# Antibody substitutions against UPF0235 protein Avin_03050

How does an antibody grip a proline-rich loop? The site on UPF0235 protein Avin_03050 is mostly such a loop, beside a short stretch of strand and one helix residue. It presents nonpolar side chains to cover, a few charges, and backbone groups that need hydrogen-bond partners once water is displaced.

Target sequence: MSWYRWDGEDLILACHLQPKASKDEFAGLHGERLKIRLTAPPVEGKANAHLLAFLAGVFGVPKSQVSLESGESNRQKRVRIRRPRQLPALPGLAPRPDA

Starting antibody Fv: VH: QLQLQESGPGLVKPSETLTLTCTVSGGSINSITARWVWIRQPPGKGLEWIGHIGAAGGTEYNPSLKSRVTVSVDTSKNQFSLKLNSVAATDTALYYCARFDRIGLVWNKQIWGQGTLVTVSS VL: QSALTQPASVSGSPGQSITISCTGTSSDVRYFNYVSWYQQHPGKAPELMIYKVSKRPSGVSDRFSGSKSGNTASLTISGLQAEDEADYYCSSYTEGAQLVFGGGTKLTVL

In silico complex, binder last:
Amino acid sequence: MSWYRWDGEDLILACHLQPKASKDEFAGLHGERLKIRLTAPPVEGKANAHLLAFLAGVFGVPKSQVSLESGESNRQKRVRIRRPRQLPALPGLAPRPDA
Amino acid sequence: QLQLQESGPGLVKPSETLTLTCTVSGGSINSITARWVWIRQPPGKGLEWIGHIGAAGGTEYNPSLKSRVTVSVDTSKNQFSLKLNSVAATDTALYYCARFDRIGLVWNKQIWGQGTLVTVSS
Amino acid sequence: QSALTQPASVSGSPGQSITISCTGTSSDVRYFNYVSWYQQHPGKAPELMIYKVSKRPSGVSDRFSGSKSGNTASLTISGLQAEDEADYYCSSYTEGAQLVFGGGTKLTVL
Repeated sequence: MSWYRWDGEDLILACHLQPKASKDEFAGLHGERLKIRLTAPPVEGKANAHLLAFLAGVFGVPKSQVSLESGESNRQKRVRIRRPRQLPALPGLAPRPDA
Repeated sequence: QLQLQESGPGLVKPSETLTLTCTVSGGSINSITARWVWIRQPPGKGLEWIGHIGAAGGTEYNPSLKSRVTVSVDTSKNQFSLKLNSVAATDTALYYCARFDRIGLVWNKQIWGQGTLVTVSS
Repeated sequence: QSALTQPASVSGSPGQSITISCTGTSSDVRYFNYVSWYQQHPGKAPELMIYKVSKRPSGVSDRFSGSKSGNTASLTISGLQAEDEADYYCSSYTEGAQLVFGGGTKLTVL
């Protein structure tokens, strides 16, 4: 399980983005990445903004607590979620362990 | 508003497969934050988590039961199900289905069914 | 057999405070920020009383409080009332996002 890691209180996600989908959804694992389908068009600025908003809603945080760390022009993206307030029921996703 | 109701046989013979279904009403089974959970309680004993299913097929099972258990969702019927293979007398229990939402970080909303007793006996 | 250990029973008199303990192994302690407590009256489904160690769901009396220290979580019930007589279970996660319950504690109000 290497599609996510905890960095202190923050959650780091390795994502594989699929735009132009019929709905926003998690689509399981694609290799060592979480596959995410989004309705956004394949225009990178719009798709990135849509991804961050989607993840903010899912993890219960404001959009300002979700940032793209890498993959601005790439379907393979690394996303930071600062202090998530809830966790979706995704494969192997566990709460932050004590340090 | 959202309600869960267990259904299935009250009596199952040893070595057979127990199948239970939980019907969700007053809300959709499609949720990215919900865990659809099976928990059982043998008569006079404690609670035992069986397993759950969530978004993108995220299943987790109790290791002691993992070889015999499957939890699945049927979105067209707004139901989720438990299959437990090769049952024995020790599988006699009150079986609950539940919805656990937003578990762990800020607040936890839970909705439980009333439970259904399953007796394993020849 | 549970990885979370609770006393089999505790008792107290009306108006007193009582504490129920829940002790895990060192690997379970890594997730002890996510301990929950359940109350179960006979013939009823369990009811969540405390989550994330010390948080109360809406509608749960402030007489119920939770805390932790090291590998032990505690549920404290103040101002004990007859209606508090029930079975109490702790729960937590294990490694791999598995849910585990304690063995349960029967509270008797004398």

All structures here are computer models, and every binding outcome is predicted from them rather than measured. Residues are numbered sequentially along each chain, not by an antibody convention. Each design is made from, and compared with, the best design so far.

## Heavy-chain R102->Y

Is R102->Y better than the starting design, worse, or tied?

Prediction: Better, by a wide margin. In CDR-H3, heavy-chain R102 has no persistent contact, whereas tyrosine lies against target L87 and forms a backbone hydrogen bond with it. Heavy-chain R35 gains a bond to the target P88 backbone, and the backbone bond to target A89 passes from heavy-chain A55 to G58. Both the new packing and this resettling may contribute. Y102 is carried forward.

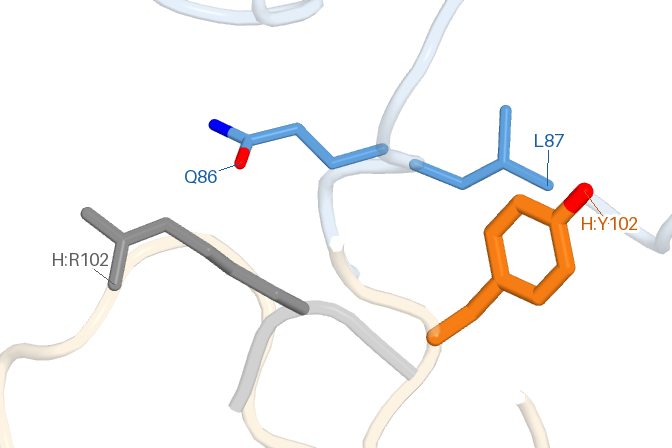
Heavy-chain R102->Y near target Q86 and L87, with the old side chain gray, the new one orange and target residues blue. Here and below, any dashes link polar atoms that lie close in one sampled model; a bond that most other predictions lack is treated as absent in the text.

## Heavy-chain A56->F/Y102->L and light-chain G96->S/A97->F

True or false: these substitutions change binding very little.

Prediction: False; modelled binding deteriorates. Heavy-chain L102 preserves tyrosine's contacts, heavy-chain F56 adds target F26, and light-chain F97 trades target G92 for P95. However, heavy-chain G58 and E60 lose their hydrogen bonds to the target backbone. The extra nonpolar contact may not repay that loss, though no single substitution can be blamed.

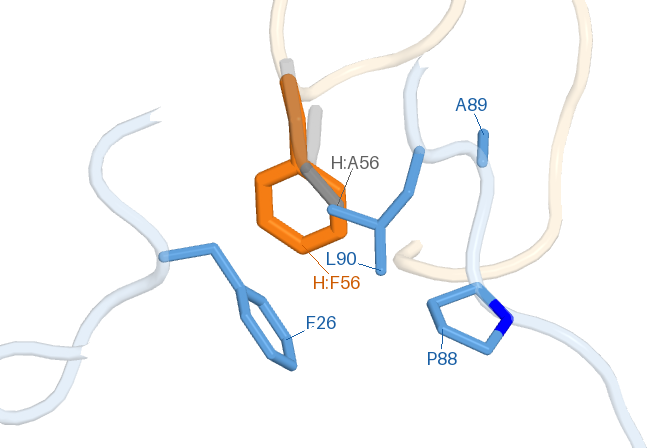
Heavy-chain A56->F near target F26, P88, A89 and L90.

## Heavy-chain T33->N/R35->Y/G57->E/G58->S

Can I order this design without worrying about losing binding?

Prediction: No, binding is expected to drop sharply. Beforehand, heavy-chain T33 touches target Q86, while heavy-chain R35 and G58 bond to the target backbone at P88 and A89. The variant cannot be placed reliably on the target, so its contacts are unknown. Removing arginine's hydrogen-bond donors and two flexible glycines together is a plausible cause.

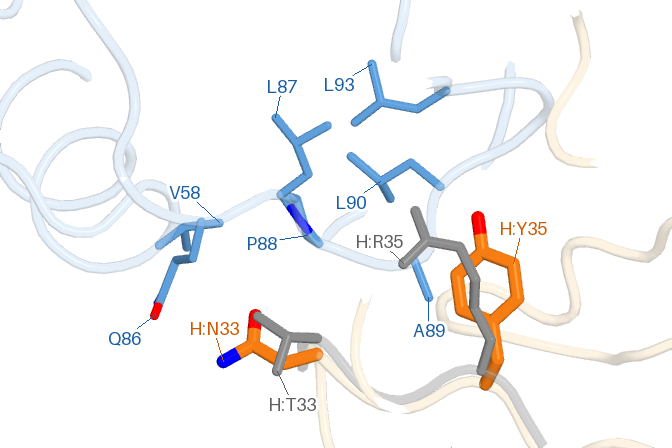
Heavy-chain T33->N/R35->Y near target V58, Q86, P88 and A89.

## Heavy-chain G58->R/Y102->D and light-chain N33->D/A97->L

Would this variant bind less well than the best design so far?

Prediction: Yes, far less well in the model, with no dependable bound arrangement. Heavy-chain D102 puts a charge where tyrosine covered nonpolar target L87. Light-chain D33 replaces a hydrogen-bond partner of target D98 with a like charge. Either mismatch could hurt, as could the bulk added at the other two positions.

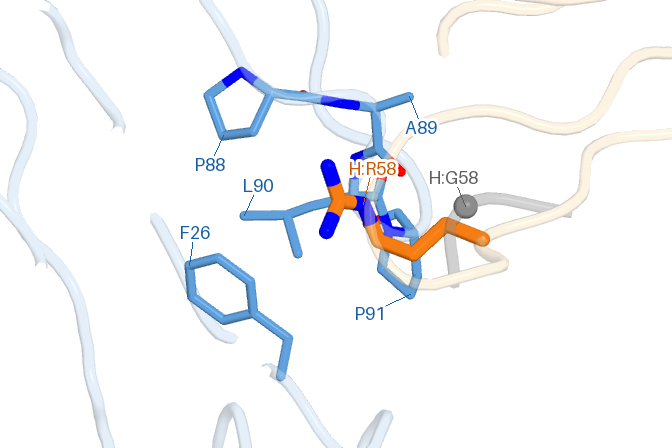
Heavy-chain G58->R, laid onto the earlier design's pose, near target F26 and P88 through P91.

## Light-chain Y34->A

Is binding diminished in the Y34->A variant?

Prediction: Yes, computed binding is diminished. This CDR-L1 tyrosine rests against target P95 and R96 and hydrogen-bonds to the latter's backbone. Alanine keeps none of this. Aromatic rings pair well with proline, and new contact between light-chain F32 and target P97 apparently fails to compensate.

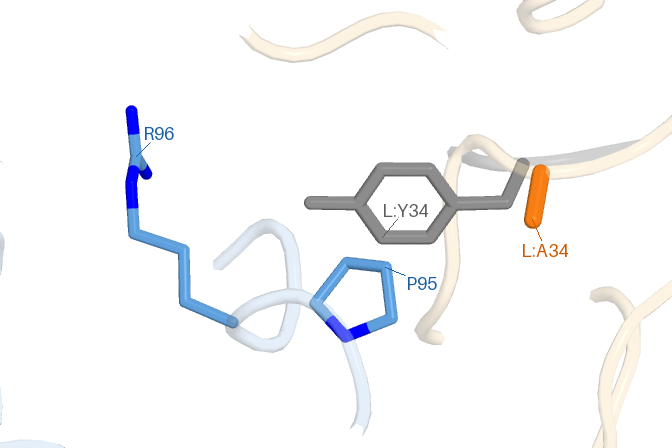
Light-chain Y34->A near target P95 and R96.

## Heavy-chain T33->F

Which label fits T33->F: better, worse or tie?

Prediction: Better. In CDR-H1, threonine meets only target Q86, while phenylalanine also covers L87 and P88. Neighbouring heavy-chain I32 gains target V58 and P88, and the backbone bond to target A89 returns to heavy-chain A55. The ring probably helps by burying nonpolar surface beyond threonine's reach. F33 is carried forward with Y102.

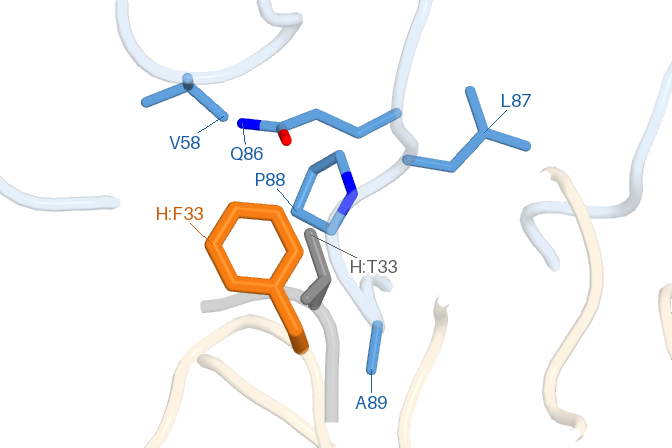
Heavy-chain T33->F near target V58 and Q86 through A89.

## Heavy-chain F33->I/R35->L/G58->S/Y102->R

True or false: this set leaves binding nearly unchanged.

Prediction: False; predicted binding deteriorates severely, and no trustworthy complex emerges. The set removes both heavy-chain rings that lie on target L87, along with the bond from heavy-chain R35 to the target L93 backbone. These losses may add up, but their shares cannot be separated.

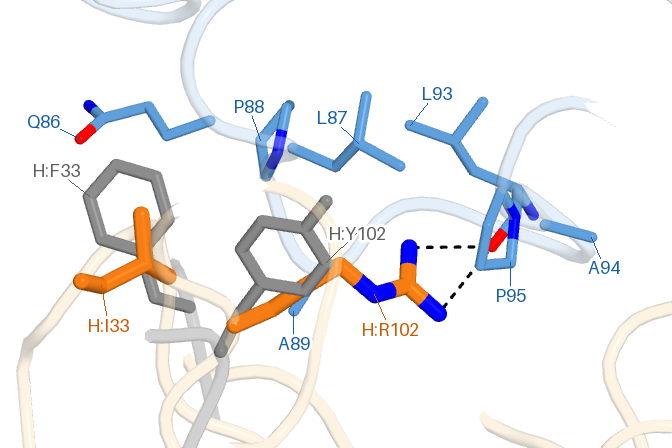
Heavy-chain F33->I/Y102->R near target Q86 through A89 and L93 through P95.

## Heavy-chain I103->V

Can I order I103->V without expecting to lose binding?

Prediction: Yes, modelled binding holds about steady. Neither isoleucine nor valine makes lasting target contact at this CDR-H3 position, so trimming one carbon presumably costs little. The best design so far is unchanged.

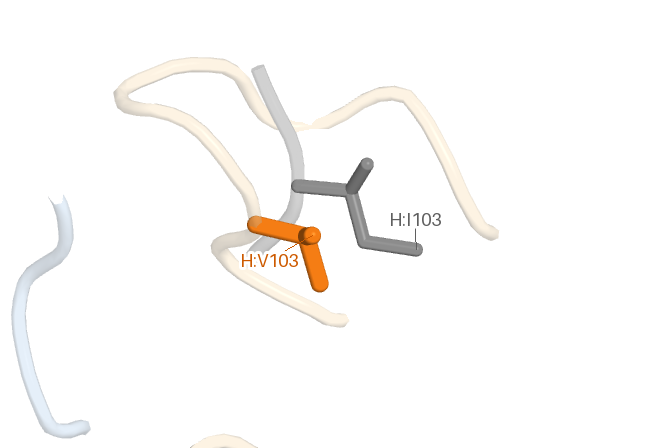
Heavy-chain I103->V, with no target residue close enough to be drawn.

## Heavy-chain G58->P

Would G58->P bind less well than the best design so far?

Prediction: Yes, it is expected to bind far less well. This CDR-H2 glycine only grazes target P91, and proline sits more fully against it, so the contacts do not explain the drop. Proline restricts backbone angles and lacks an amide hydrogen, which may disfavor the shape this loop needs.

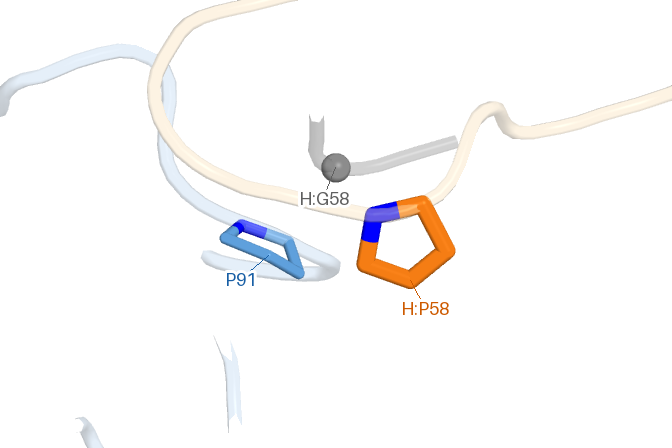
Heavy-chain G58->P near target P91.

## Heavy-chain A56->V/Y102->R/I103->V and light-chain A97->N

Is binding diminished by this combination?

Prediction: No; predicted binding is enhanced. Where alanine met only target F26, heavy-chain V56 also reaches A27, G28 and P91. Heavy-chain R102 now lies along target L87 and bonds to the backbone of L87, P88 and L93. The backbones of heavy-chain R102 and G104 bond to target Q86, and G104 also pairs with target L87. Heavy-chain V103 and light-chain N97 make only glancing contact.

Arginine suits exposed backbone carbonyls, yet it had no stable contact in the starting design, so its role seems to depend on its surroundings. The gain belongs to the set, and all four substitutions are carried forward.

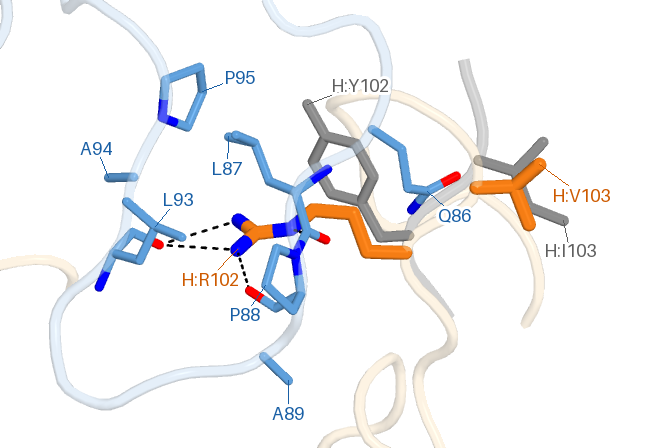
Heavy-chain Y102->R/I103->V near target Q86, L87, P88 and L93.

## Heavy-chain R102->P

How would you tag R102->P: better, worse or tie?

Prediction: Tie. Proline merely brushes target L87, and the hydrogen bonds from heavy-chain R102 and G104 disappear. Meanwhile, heavy-chain R35 bonds to the target L93 backbone and heavy-chain W107 reaches target L87, which may offset the losses. The best design so far keeps R102.

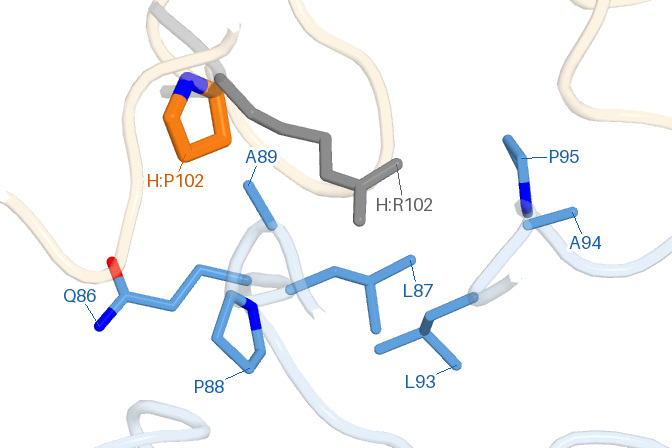
Heavy-chain R102->P near target Q86, L87, P88 and L93.

## Heavy-chain R102->T

True or false: R102->T makes very little difference to binding.

Prediction: False; computed binding weakens. Of arginine's contacts, threonine retains only a bond to the target L87 backbone. Heavy-chain G104 again loses its bonds, and heavy-chain W107 leaves target A89. Since proline gives up even more hydrogen bonding and still ties, lost bonds alone do not explain this result.

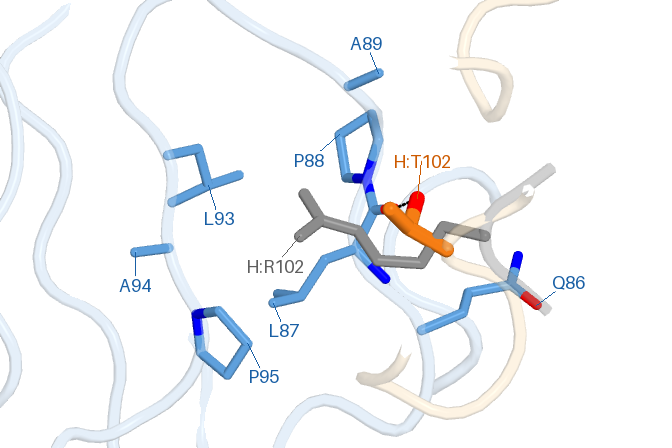
Heavy-chain R102->T near target Q86, L87, P88 and L93.

## Heavy-chain I32->Y

Can I order I32->Y with no concern about weaker binding?

Prediction: No, a large drop is expected. This CDR-H1 isoleucine bridges target F26, V58 and P88. Tyrosine keeps the backbone bond to target A89, stays on F26 and even bonds to its backbone, but loses V58 and P88. A compact, branched side chain seems to fit this nonpolar cluster better than a long ring with a polar tip.

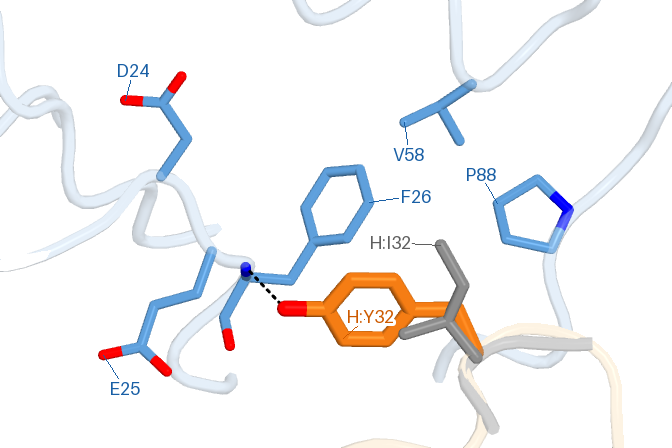
Heavy-chain I32->Y near target F26, V58 and P88.

## Heavy-chain G54->R

Would G54->R hold the target less well than the best design so far?

Prediction: Yes, modelled binding is much weaker. This CDR-H2 glycine just touches target A89, beside the backbone bond made by heavy-chain A55. With arginine, the antibody's placement becomes uncertain. There is probably too little room for a long, charged side chain.

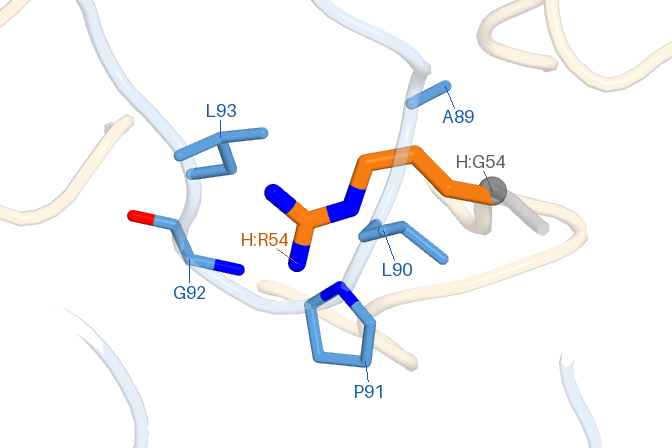
Heavy-chain G54->R, laid onto the earlier design's pose, near target A89 through L93.

## Heavy-chain F33->T

Does F33->T diminish binding?

Prediction: Yes, predicted binding falls greatly, leaving no reliable pose. Phenylalanine spans target V58, Q86, L87 and P88, a surface threonine is probably too small to cover. The loss exceeds the earlier gain from the opposite substitution, suggesting that the interface now depends more on this ring.

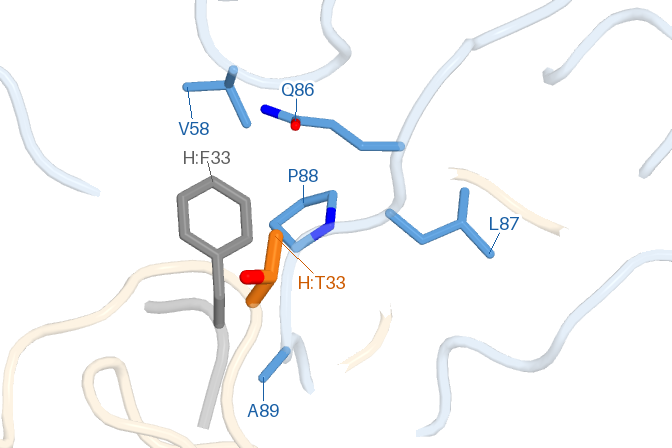
Heavy-chain F33->T near target V58 and Q86 through A89.

## Light-chain Y34->E

Does Y34->E rank as better, worse or a tie?

Prediction: Worse. Tyrosine rests on target P95, which glutamate scarcely reaches, and the heavy-chain backbone bonds to target Q86 also vanish. As with alanine, the likely cost is the missing aromatic face against proline.

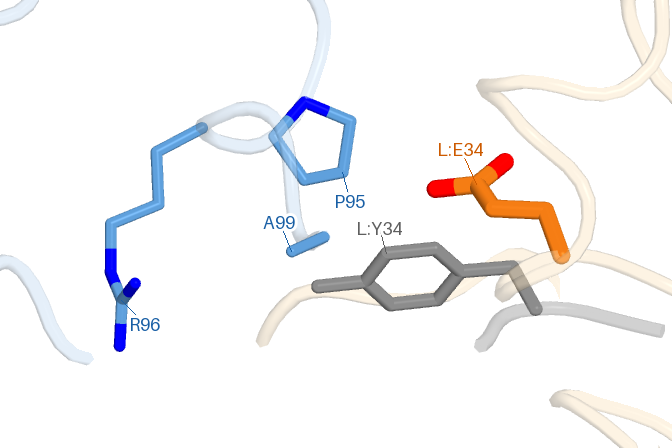
Light-chain Y34->E near target P95, R96 and A99.

## Heavy-chain A55->L/W107->L and light-chain R30->G/N97->A

True or false: binding hardly changes with these substitutions.

Prediction: False; it is computed to deteriorate markedly. Heavy-chain L55 adds packing against target F26, A89 and L90, and light-chain A97 settles on target G92 and A94. But heavy-chain L107 loses tryptophan's contact with target A89, and heavy-chain I32 leaves target P88. Light-chain position 30 remains peripheral. Crowding by L55 or the missing tryptophan could be responsible, but neither is tested alone.

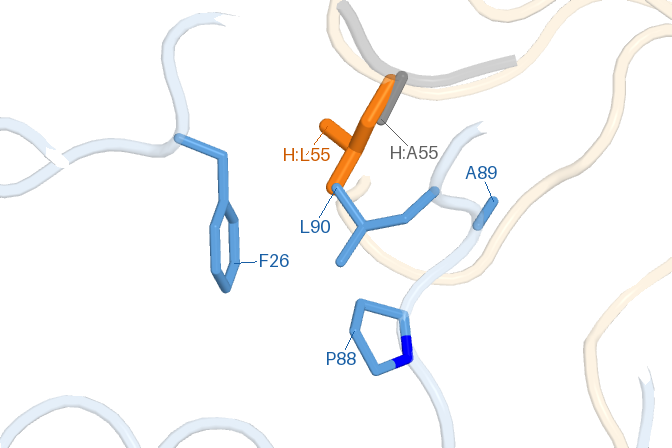
Heavy-chain A55->L near target F26, P88, A89 and L90.

## Heavy-chain F33->W and light-chain Y31->S/N33->R/Y34->A

Can I order this combination without fear of losing binding?

Prediction: No, binding is expected to drop. Heavy-chain W33 covers the same residues as phenylalanine, and light-chain R33 gains packing along target P97 to A99 and a bond to the P97 backbone. However, the light-chain tyrosines no longer cover target P95 and P97. The earlier Y34->A result makes that substitution a likely contributor, while tryptophan's own effect is unresolved.

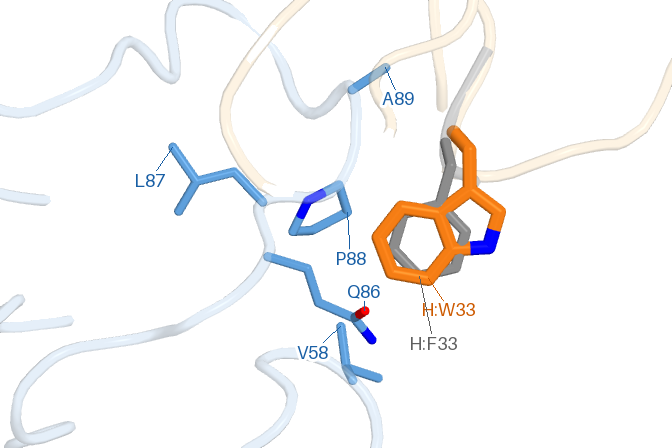
Heavy-chain F33->W near target V58 and Q86 through A89.

## The best design overall

The best design comes from heavy-chain A56->V/Y102->R/I103->V with light-chain A97->N, and is predicted to bind far better than the start. Its net changes are heavy-chain T33->F/A56->V/I103->V and light-chain A97->N, since heavy-chain position 102 is back to arginine.

Final sequence: VH: QLQLQESGPGLVKPSETLTLTCTVSGGSINSIFARWVWIRQPPGKGLEWIGHIGAVGGTEYNPSLKSRVTVSVDTSKNQFSLKLNSVAATDTALYYCARFDRVGLVWNKQIWGQGTLVTVSS VL: QSALTQPASVSGSPGQSITISCTGTSSDVRYFNYVSWYQQHPGKAPELMIYKVSKRPSGVSDRFSGSKSGNTASLTISGLQAEDEADYYCSSYTEGNQLVFGGGTKLTVL

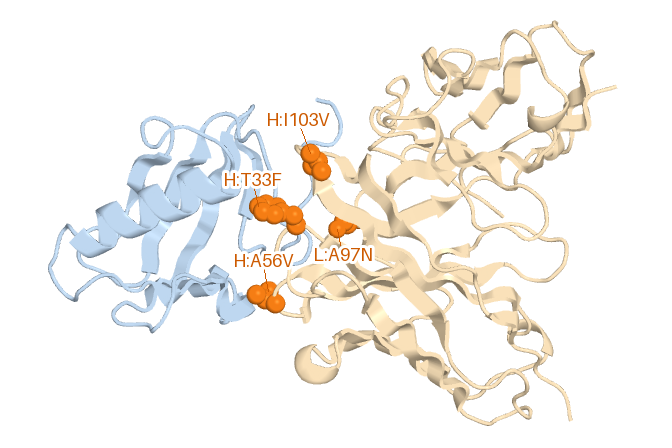
The final complex, with the target pale blue, the antibody pale orange and side chains that differ from the start as orange spheres.

## What this target wants from a binder

The predictions favor well-fitted nonpolar cover over target F26, V58, L87 and P88: a branched isoleucine at heavy-chain 32 and a phenylalanine ring at heavy-chain 33. Heavy-chain V56 and W107 extend that cover, although their ranking evidence comes only from combined substitutions. Farther along the loop, target P95 favors an aromatic partner at light-chain 34.

Heavy-chain I32, A55, R102 and G104 hydrogen-bond to the loop's backbone. Position 102 depends on context: tyrosine beats arginine in the starting design, while in the final one proline matches arginine and threonine falls short. Heavy-chain 103 accepts isoleucine or valine.

The predictions disfavor arginine at heavy-chain 54, proline at 58, tyrosine at 32 and threonine at 33, as well as removing the ring from light-chain Y34. They favor keeping heavy-chain G54 and G58 and judging a side chain by its fit, because a new contact often accompanies weaker predicted binding.